The starting design is a nanobody directed at a JAB domain-containing protein, and it lays its three CDRs and part of its framework against a largely helical face of that target.

Target sequence: MIEAGVVIDTDGKPIHWHLPPGRSGGSLPDSRELWTIIWENRDRISGFAHTHPWNGDAWPSGTDITTFEAIEAALGRELSWWVVTLDQVALIRRDHDTHGPPYQWGVHKLRANEPEPAWVDRLRELSRGSTP

Starting design: QVQLVESGGGLVQAGGSLRLSCAASGSTFNILRVGWYRQAPGKERELVAAILIDSGSTYYADSVKGRFTISRDNAKNTVYLQMNSLKPEDTAVYYCAALKGGPFGLYWGQGTQVTVSS

Predicted structure:
Amino acid sequence: MIEAGVVIDTDGKPIHWHLPPGRSGGSLPDSRELWTIIWENRDRISGFAHTHPWNGDAWPSGTDITTFEAIEAALGRELSWWVVTLDQVALIRRDHDTHGPPYQWGVHKLRANEPEPAWVDRLRELSRGSTP
Amino acid sequence: QVQLVESGGGLVQAGGSLRLSCAASGSTFNILRVGWYRQAPGKERELVAAILIDSGSTYYADSVKGRFTISRDNAKNTVYLQMNSLKPEDTAVYYCAALKGGPFGLYWGQGTQVTVSS
């Protein structure tokens, strides 16, 4: 099982599938390549999804939050962040119900009656190590 | 950890020039991008200019295009901001920040004051 990611455009379509080399779970070792893709497409991305390649709670880690904050500050804009486990999906965004910046993080775990984004099945497949 | 030290700020008359420096030390491996940000009193910090370390590609905010130039000296681990044709509206504390990968993190300098008098 490996951590996999996908950069998603403003229409909800995958732009780039991020499949780190090394094939180990719990890491995203090619941050340079990923940053280059994000920066070059900065005007047309809506967000990024990545896997935690195990069953369990689709909750962002402390490292995930640091990454979300760094990328948003570097871009100067907010994004939709997705965490995907083998059986759950969560959307993480700035919560605009607060009275000004910096807005707090909100986490929405998809319920059983909510459709998963179309790219979820492919992202899970890639994280299971179906690629070489 | 990376440490960033800005220098080159000061008082200058409108129309004048300054060159800011951002010297990086410590754990400088895997710096992906260096940016200059500024914060005027009562305003949010804003990105002014950035340079991607591998490609040398640059970015400028519309308010500074044609007046400011970002550049780097990889041998000295230093990034510069040449600020020409300065206006009173450019008055702010200027910060450099480095984006490192693995995992992504943004690291800030202490800031340097730039004051442009009319």

All structures and binding changes described here come from computational prediction, and none from the laboratory. Residues are numbered sequentially along each chain, without an antibody numbering scheme, and mutations are always in the binder.

The binder's CDR3 covers a hydrophobic patch: F104 lies among target S31, L34, W35, T67 and I71, L99 meets target W35 and A70, and L106 rests on target A70 and A73. In CDR1, L32 touches target R32 and W35, while R33 runs past W35 to hydrogen bond with the backbone of target A74. CDR2 sets L52 and Y59 against target W39, and its D54 forms a salt bridge with target R32. From the framework, Y37 bonds to the backbone of target A73 and E44 touches target P101.

The first mutant combines G101->T and L106->I in CDR3, and is predicted to bind more tightly than the starting design. Where the glycine only grazes target S31, the threonine hydrogen bonds to target D30, as does the backbone of binder F104. The isoleucine keeps the leucine's contacts with target A70 and A73 and adds A74, which binder L99 now reaches too, while binder D54 lies less closely against target R32. Either mutation could be responsible, and both pass into the running best.

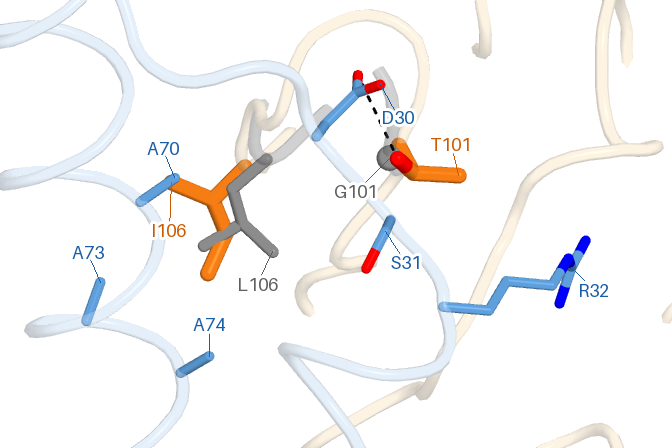
G101->T and L106->I near target D30, S31, A70, A73 and A74, with old side chains in gray, new ones in orange and target residues in blue. These views use one predicted model apiece and draw its polar contacts as dashes; the text counts only contacts that most of the models share.

Under A50->T in CDR2 and G102->L in CDR3, predicted affinity goes down sharply. The threonine presses on target W39, which the alanine only brushes, and the leucine adds side-chain contact with target D30 while keeping the glycine's backbone hydrogen bond. These added contacts do not explain the loss, although crowding at either site is possible. Neither mutation is kept.

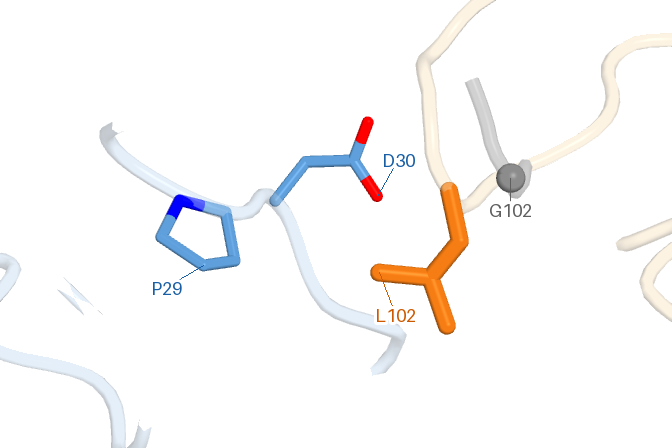
G102->L beside target P29 and D30.

In comparison to the running best, the binder carrying L32->V and D54->F shows a large loss of predicted affinity. It has no reliable placement on the target, so only the former contacts can be read. The shorter valine may fail to span target R32 and W35, and phenylalanine cannot form the aspartate's salt bridge with R32, but the two effects cannot be separated.

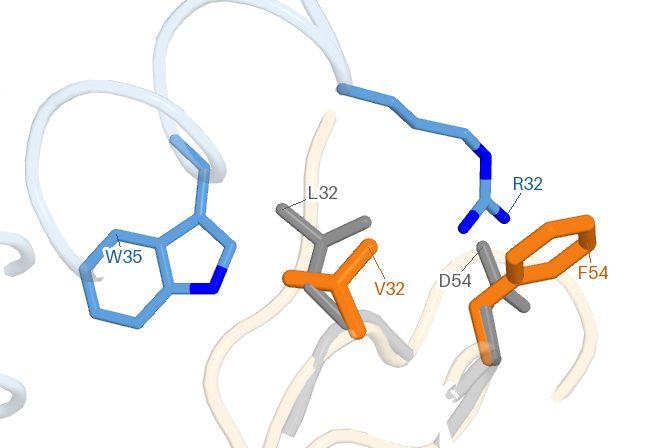
L32->V and D54->F, laid onto the earlier design's pose, with target R32 and W35.

Under Y59->S and G102->I, the computed affinity moves far downward, and the complex is no longer modelled with confidence. Serine removes the ring that lies on target W39, while isoleucine puts a branched side chain where a flexible glycine bonds to target D30 through its backbone. Both mutants that replace G102 fare badly, though each carries another mutation that could be the cause.

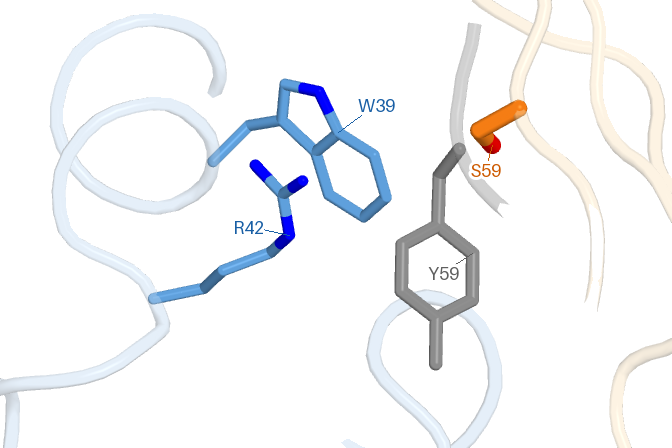
Y59->S beside target W39 and R42.

It seems that T101->G and P103->Y, placed together in the running best, are unfavorable to predicted binding. The proline makes only glancing contact with target D30, whereas the tyrosine reaches target G26, S27 and T63 and bonds to the backbone of G26. Meanwhile, the hydrogen bonds from binder positions 101, 102 and 104 to target D30 disappear, and binder G102 bonds to target S31 instead. The loop appears to rearrange, but neither mutation can be singled out, and the pair is dropped.

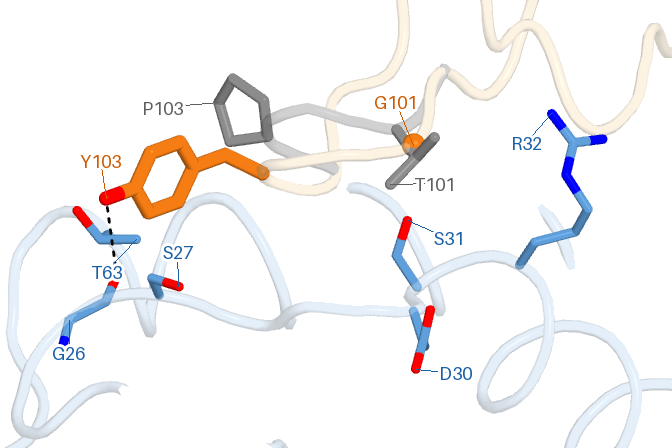
T101->G and P103->Y near target G26, S27, D30, S31 and T63.

With P103->D alone, the binder is predicted to be much looser than the running best. No dependable pose emerges. Since the proline hardly meets the target, its value may lie in restraining the shape of CDR3, which would also fit the tyrosine mutant. An aspartate could additionally be repelled by nearby target D30.

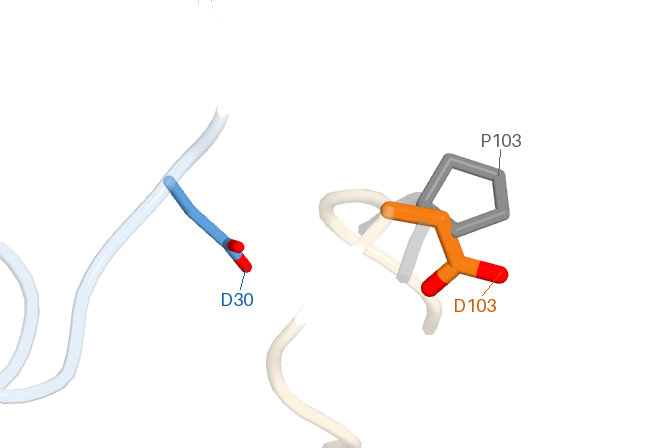
P103->D beside target D30.

Under D54->H, predicted affinity holds steady. The histidine rests against target R32 in place of the aspartate's salt bridge, which suggests that this charge pair is dispensable when another contact replaces it. With no clear gain, D54 stays.

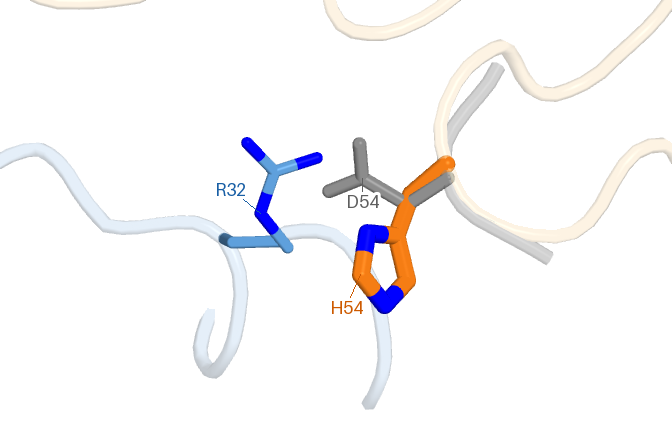
D54->H beside target R32.

Relative to the running best, the binder carrying I106->F shows a steep loss of computed affinity. The phenylalanine touches the same target residues as the isoleucine, A70, A73 and A74, but binder Y37 loses contact with target A73 and binder E44 with target P101. The larger ring plausibly acts as a wedge, holding the neighboring framework away from the target.

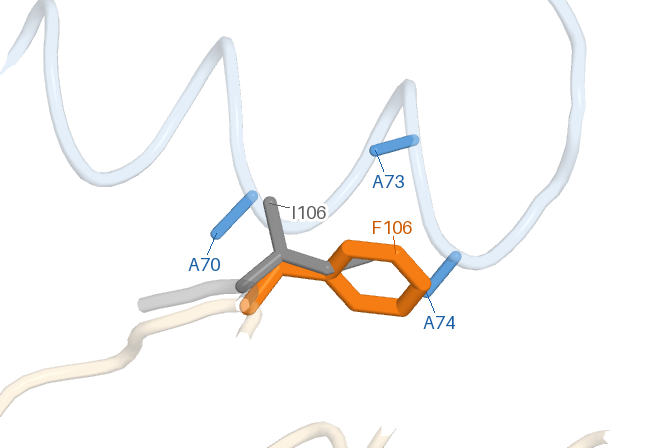
I106->F against target A70, A73 and A74.

Under F104->S, the modelled affinity falls a long way, and the binder finds no convincing position. In the running best, the phenylalanine sits among target W35, T67 and I71 while its backbone bonds to D30. Serine could still offer that backbone bond, so the likelier cause is the loss of a large hydrophobic side chain from the pocket.

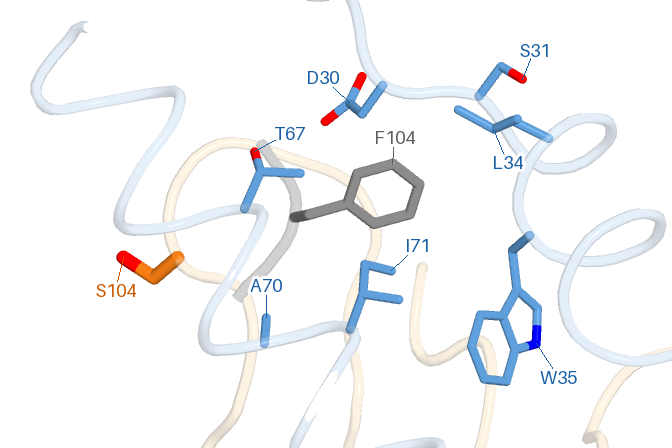
F104->S, laid onto the earlier design's pose, with target D30, L34, W35, T67 and I71.

It appears that F104->Y is strongly unfavorable to predicted binding. Here too the pose is uncertain, although the ring that meets target W35, T67 and I71 is retained. The only addition is a hydroxyl at its tip, which may be forced against the pocket wall or buried without a hydrogen bonding partner.

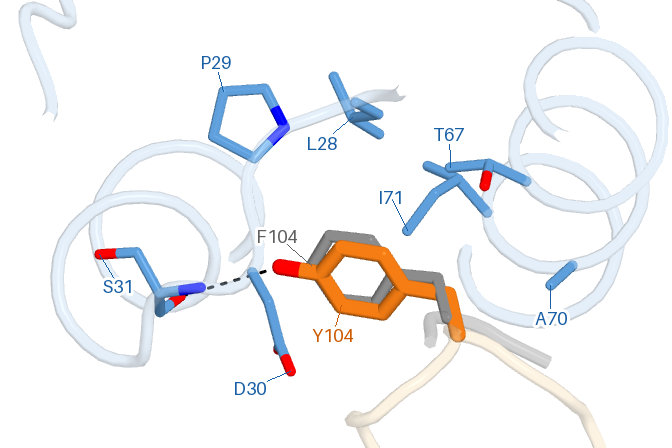
F104->Y near target L28, P29, D30, T67 and I71.

The L32->F mutant is expected to bind far more loosely than the running best. It cannot be placed reliably, perhaps because a rigid ring does not fit where the leucine lies against target R32 and W35. Together with the earlier valine double mutant, this hints that the site is particular about shape, since all three side chains are hydrophobic.

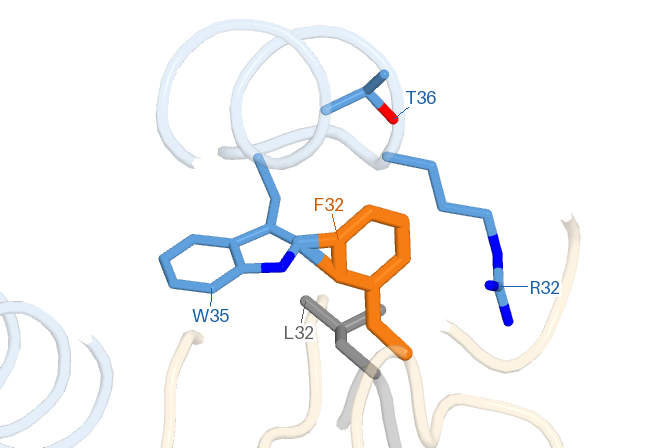
L32->F beside target R32, W35 and T36.

Under Y59->L, predicted affinity goes down. The leucine still meets target W39 and also reaches R42, and binder L47 gains contact with target G76, so the contacts alone do not account for the decline. A flat aromatic ring may simply match the tryptophan better, which is consistent with the serine double mutant. Y59 is retained.

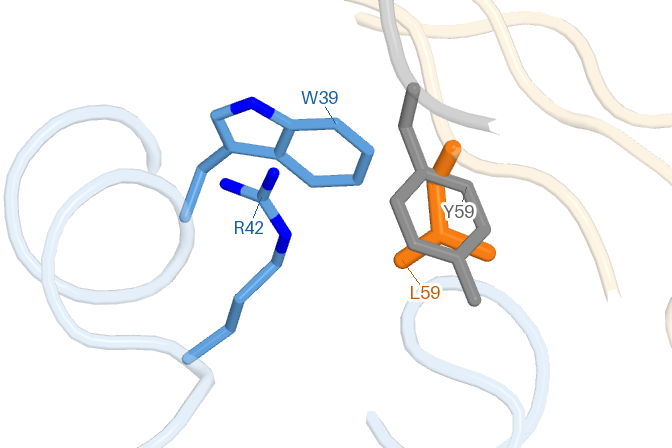
Y59->L beside target W39 and R42.

Compared with the running best, the binder carrying R33->M shows a gain in predicted affinity. The methionine gives up the arginine's hydrogen bond to the backbone of target A74, but keeps contact with W35 and A74 and extends to W39. Binder Y37 now bonds to that A74 backbone, and binder L47 closes onto target W39. A flexible, uncharged side chain probably suits the two tryptophans better than a partly buried charge, especially as the backbone finds another partner. M33 joins the running best.

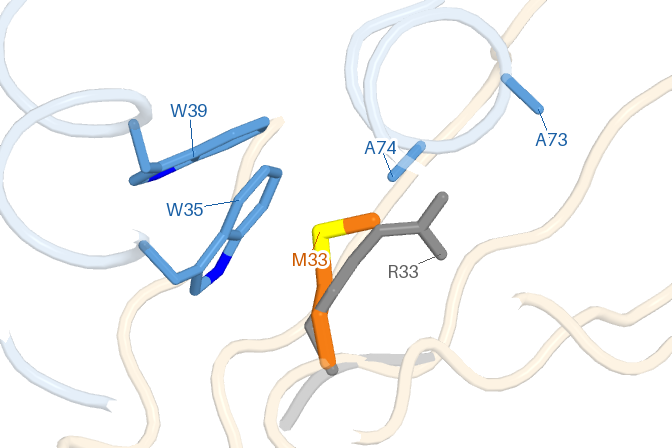
R33->M among target W35, W39, A73 and A74.

Under N30->Y in CDR1 and F104->R in CDR3, the computed affinity moves steeply downward, leaving no trustworthy pose. The asparagine only skims target R32, whereas the phenylalanine is enclosed by target L34, W35, T67 and I71. A charge in that pocket is the more obvious suspect, given the other mutations there, but the tyrosine may also contribute.

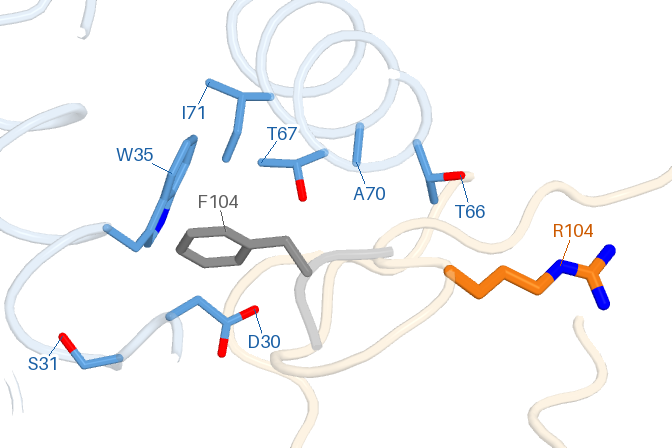
F104->R, laid onto the earlier design's pose, with target D30, W35, T67 and I71.

It seems that T101->G, when placed alone in the running best, is favorable to predicted binding. The threonine's hydrogen bond to target D30 is lost and the glycine makes no consistent contact, so the contacts do not explain the gain. Greater backbone freedom may let CDR3 settle better. The same reversion accompanied a loss when paired with P103->Y, which casts suspicion on that tyrosine, although position 33 has changed since. The glycine is carried forward.

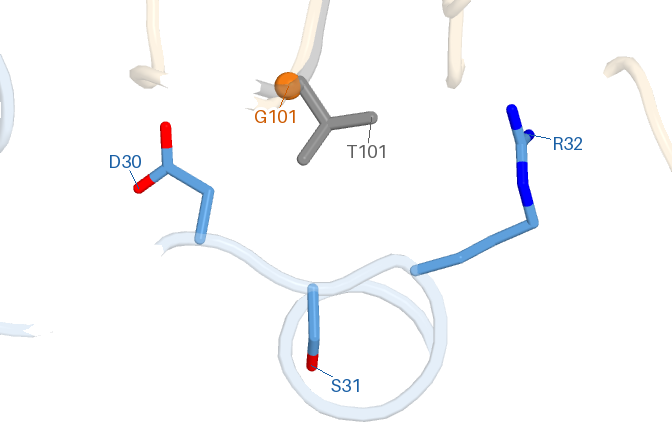
T101->G near target D30, S31 and R32.

With I106->T, the binder is predicted to be much looser than the running best. Threonine is branched like isoleucine but shorter and polar, and it keeps contact with target A70 while losing A73 and A74. Taken with the phenylalanine mutant, this suggests that the alanine-rich surface needs a nonpolar side chain of intermediate size.

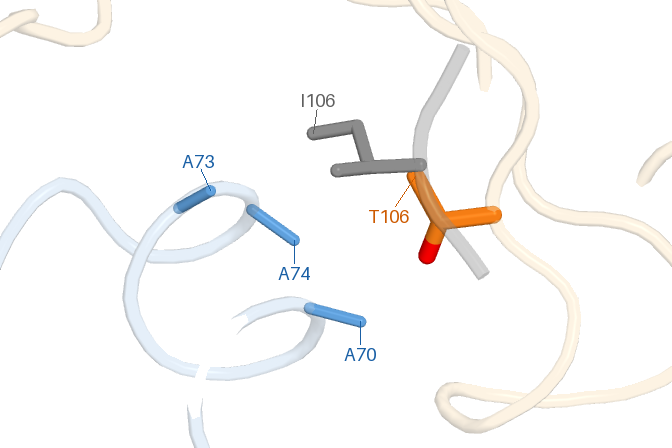
I106->T against target A70, A73 and A74.

Under L99->E, predicted affinity drops heavily, and the binding pose becomes uncertain. The leucine bridges target W35, A70 and A74, none of which offers a countercharge. A glutamate would presumably have to shed its water there with little in return.

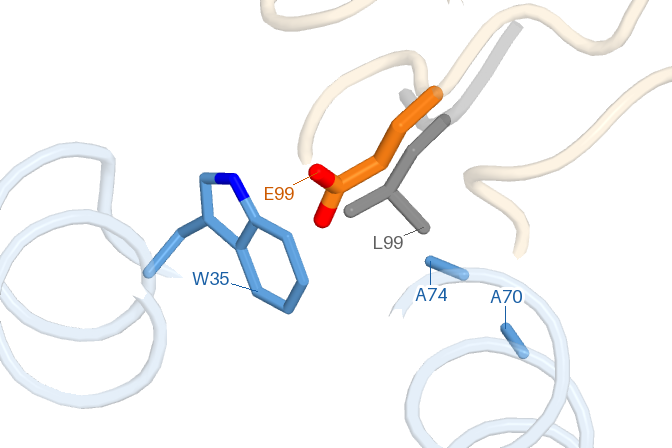
L99->E, laid onto the earlier design's pose, with target W35, A70 and A74.

Against the running best, the binder carrying F104->W shows essentially no change in predicted affinity. The tryptophan meets the same target residues, L34, W35, T67 and I71. The pocket thus seems able to take a larger ring, so the tyrosine's difficulty more likely reflects the position of its hydroxyl than bulk alone. F104 is kept.

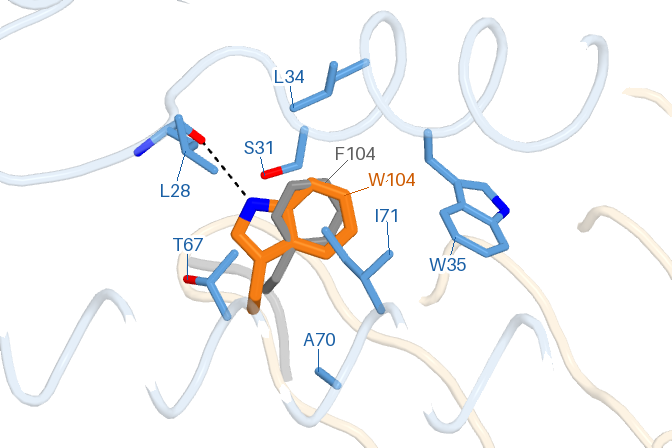
F104->W among target L34, W35, T67 and I71.

The best design overall carries R33->M and L106->I, with position 101 back at its original glycine. It is predicted to bind far better than the starting design, and its interface is modelled with confidence.

Final design: QVQLVESGGGLVQAGGSLRLSCAASGSTFNILMVGWYRQAPGKERELVAAILIDSGSTYYADSVKGRFTISRDNAKNTVYLQMNSLKPEDTAVYYCAALKGGPFGIYWGQGTQVTVSS

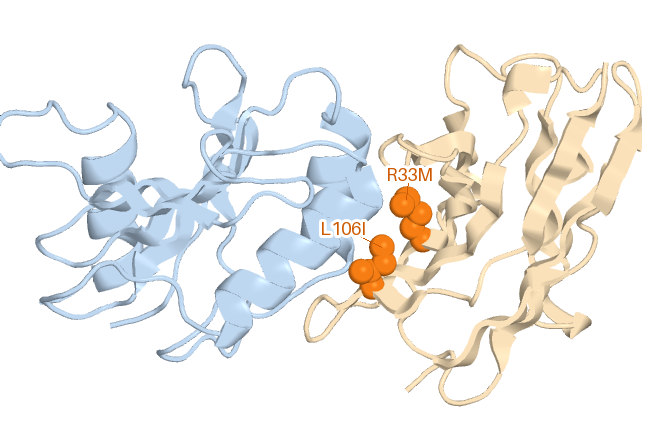
The whole final complex, with the target in pale blue, the binder in pale orange and the side chains that differ from the start as orange spheres.

The predictions favor a binder that covers target W35, W39 and the helical surface from T67 to A74 with closely fitted nonpolar side chains. Binder position 104 needs phenylalanine or tryptophan for the pocket formed by target L34, W35, T67 and I71. Position 106 suits a medium-sized aliphatic residue such as isoleucine over the target's alanines, and position 33 prefers methionine to arginine beside the tryptophans. Leucine is favored at binder positions 32 and 99, and tyrosine at 59. In the CDR3 turn, glycine at 101 and proline at 103 are preferred, with weaker evidence for glycine at 102.

Polar side-chain contacts at the rim appear to matter less, since neither the hydrogen bond to target D30 nor the salt bridge to target R32 is needed. The predictions argue against charge at binder positions 99 and 103, hydroxyl-bearing side chains at 104 and 106, and aromatic bulk at 32 and 106. Added contacts often accompany weaker predicted binding here, so the fit of a side chain is a better guide than how much of the target it touches.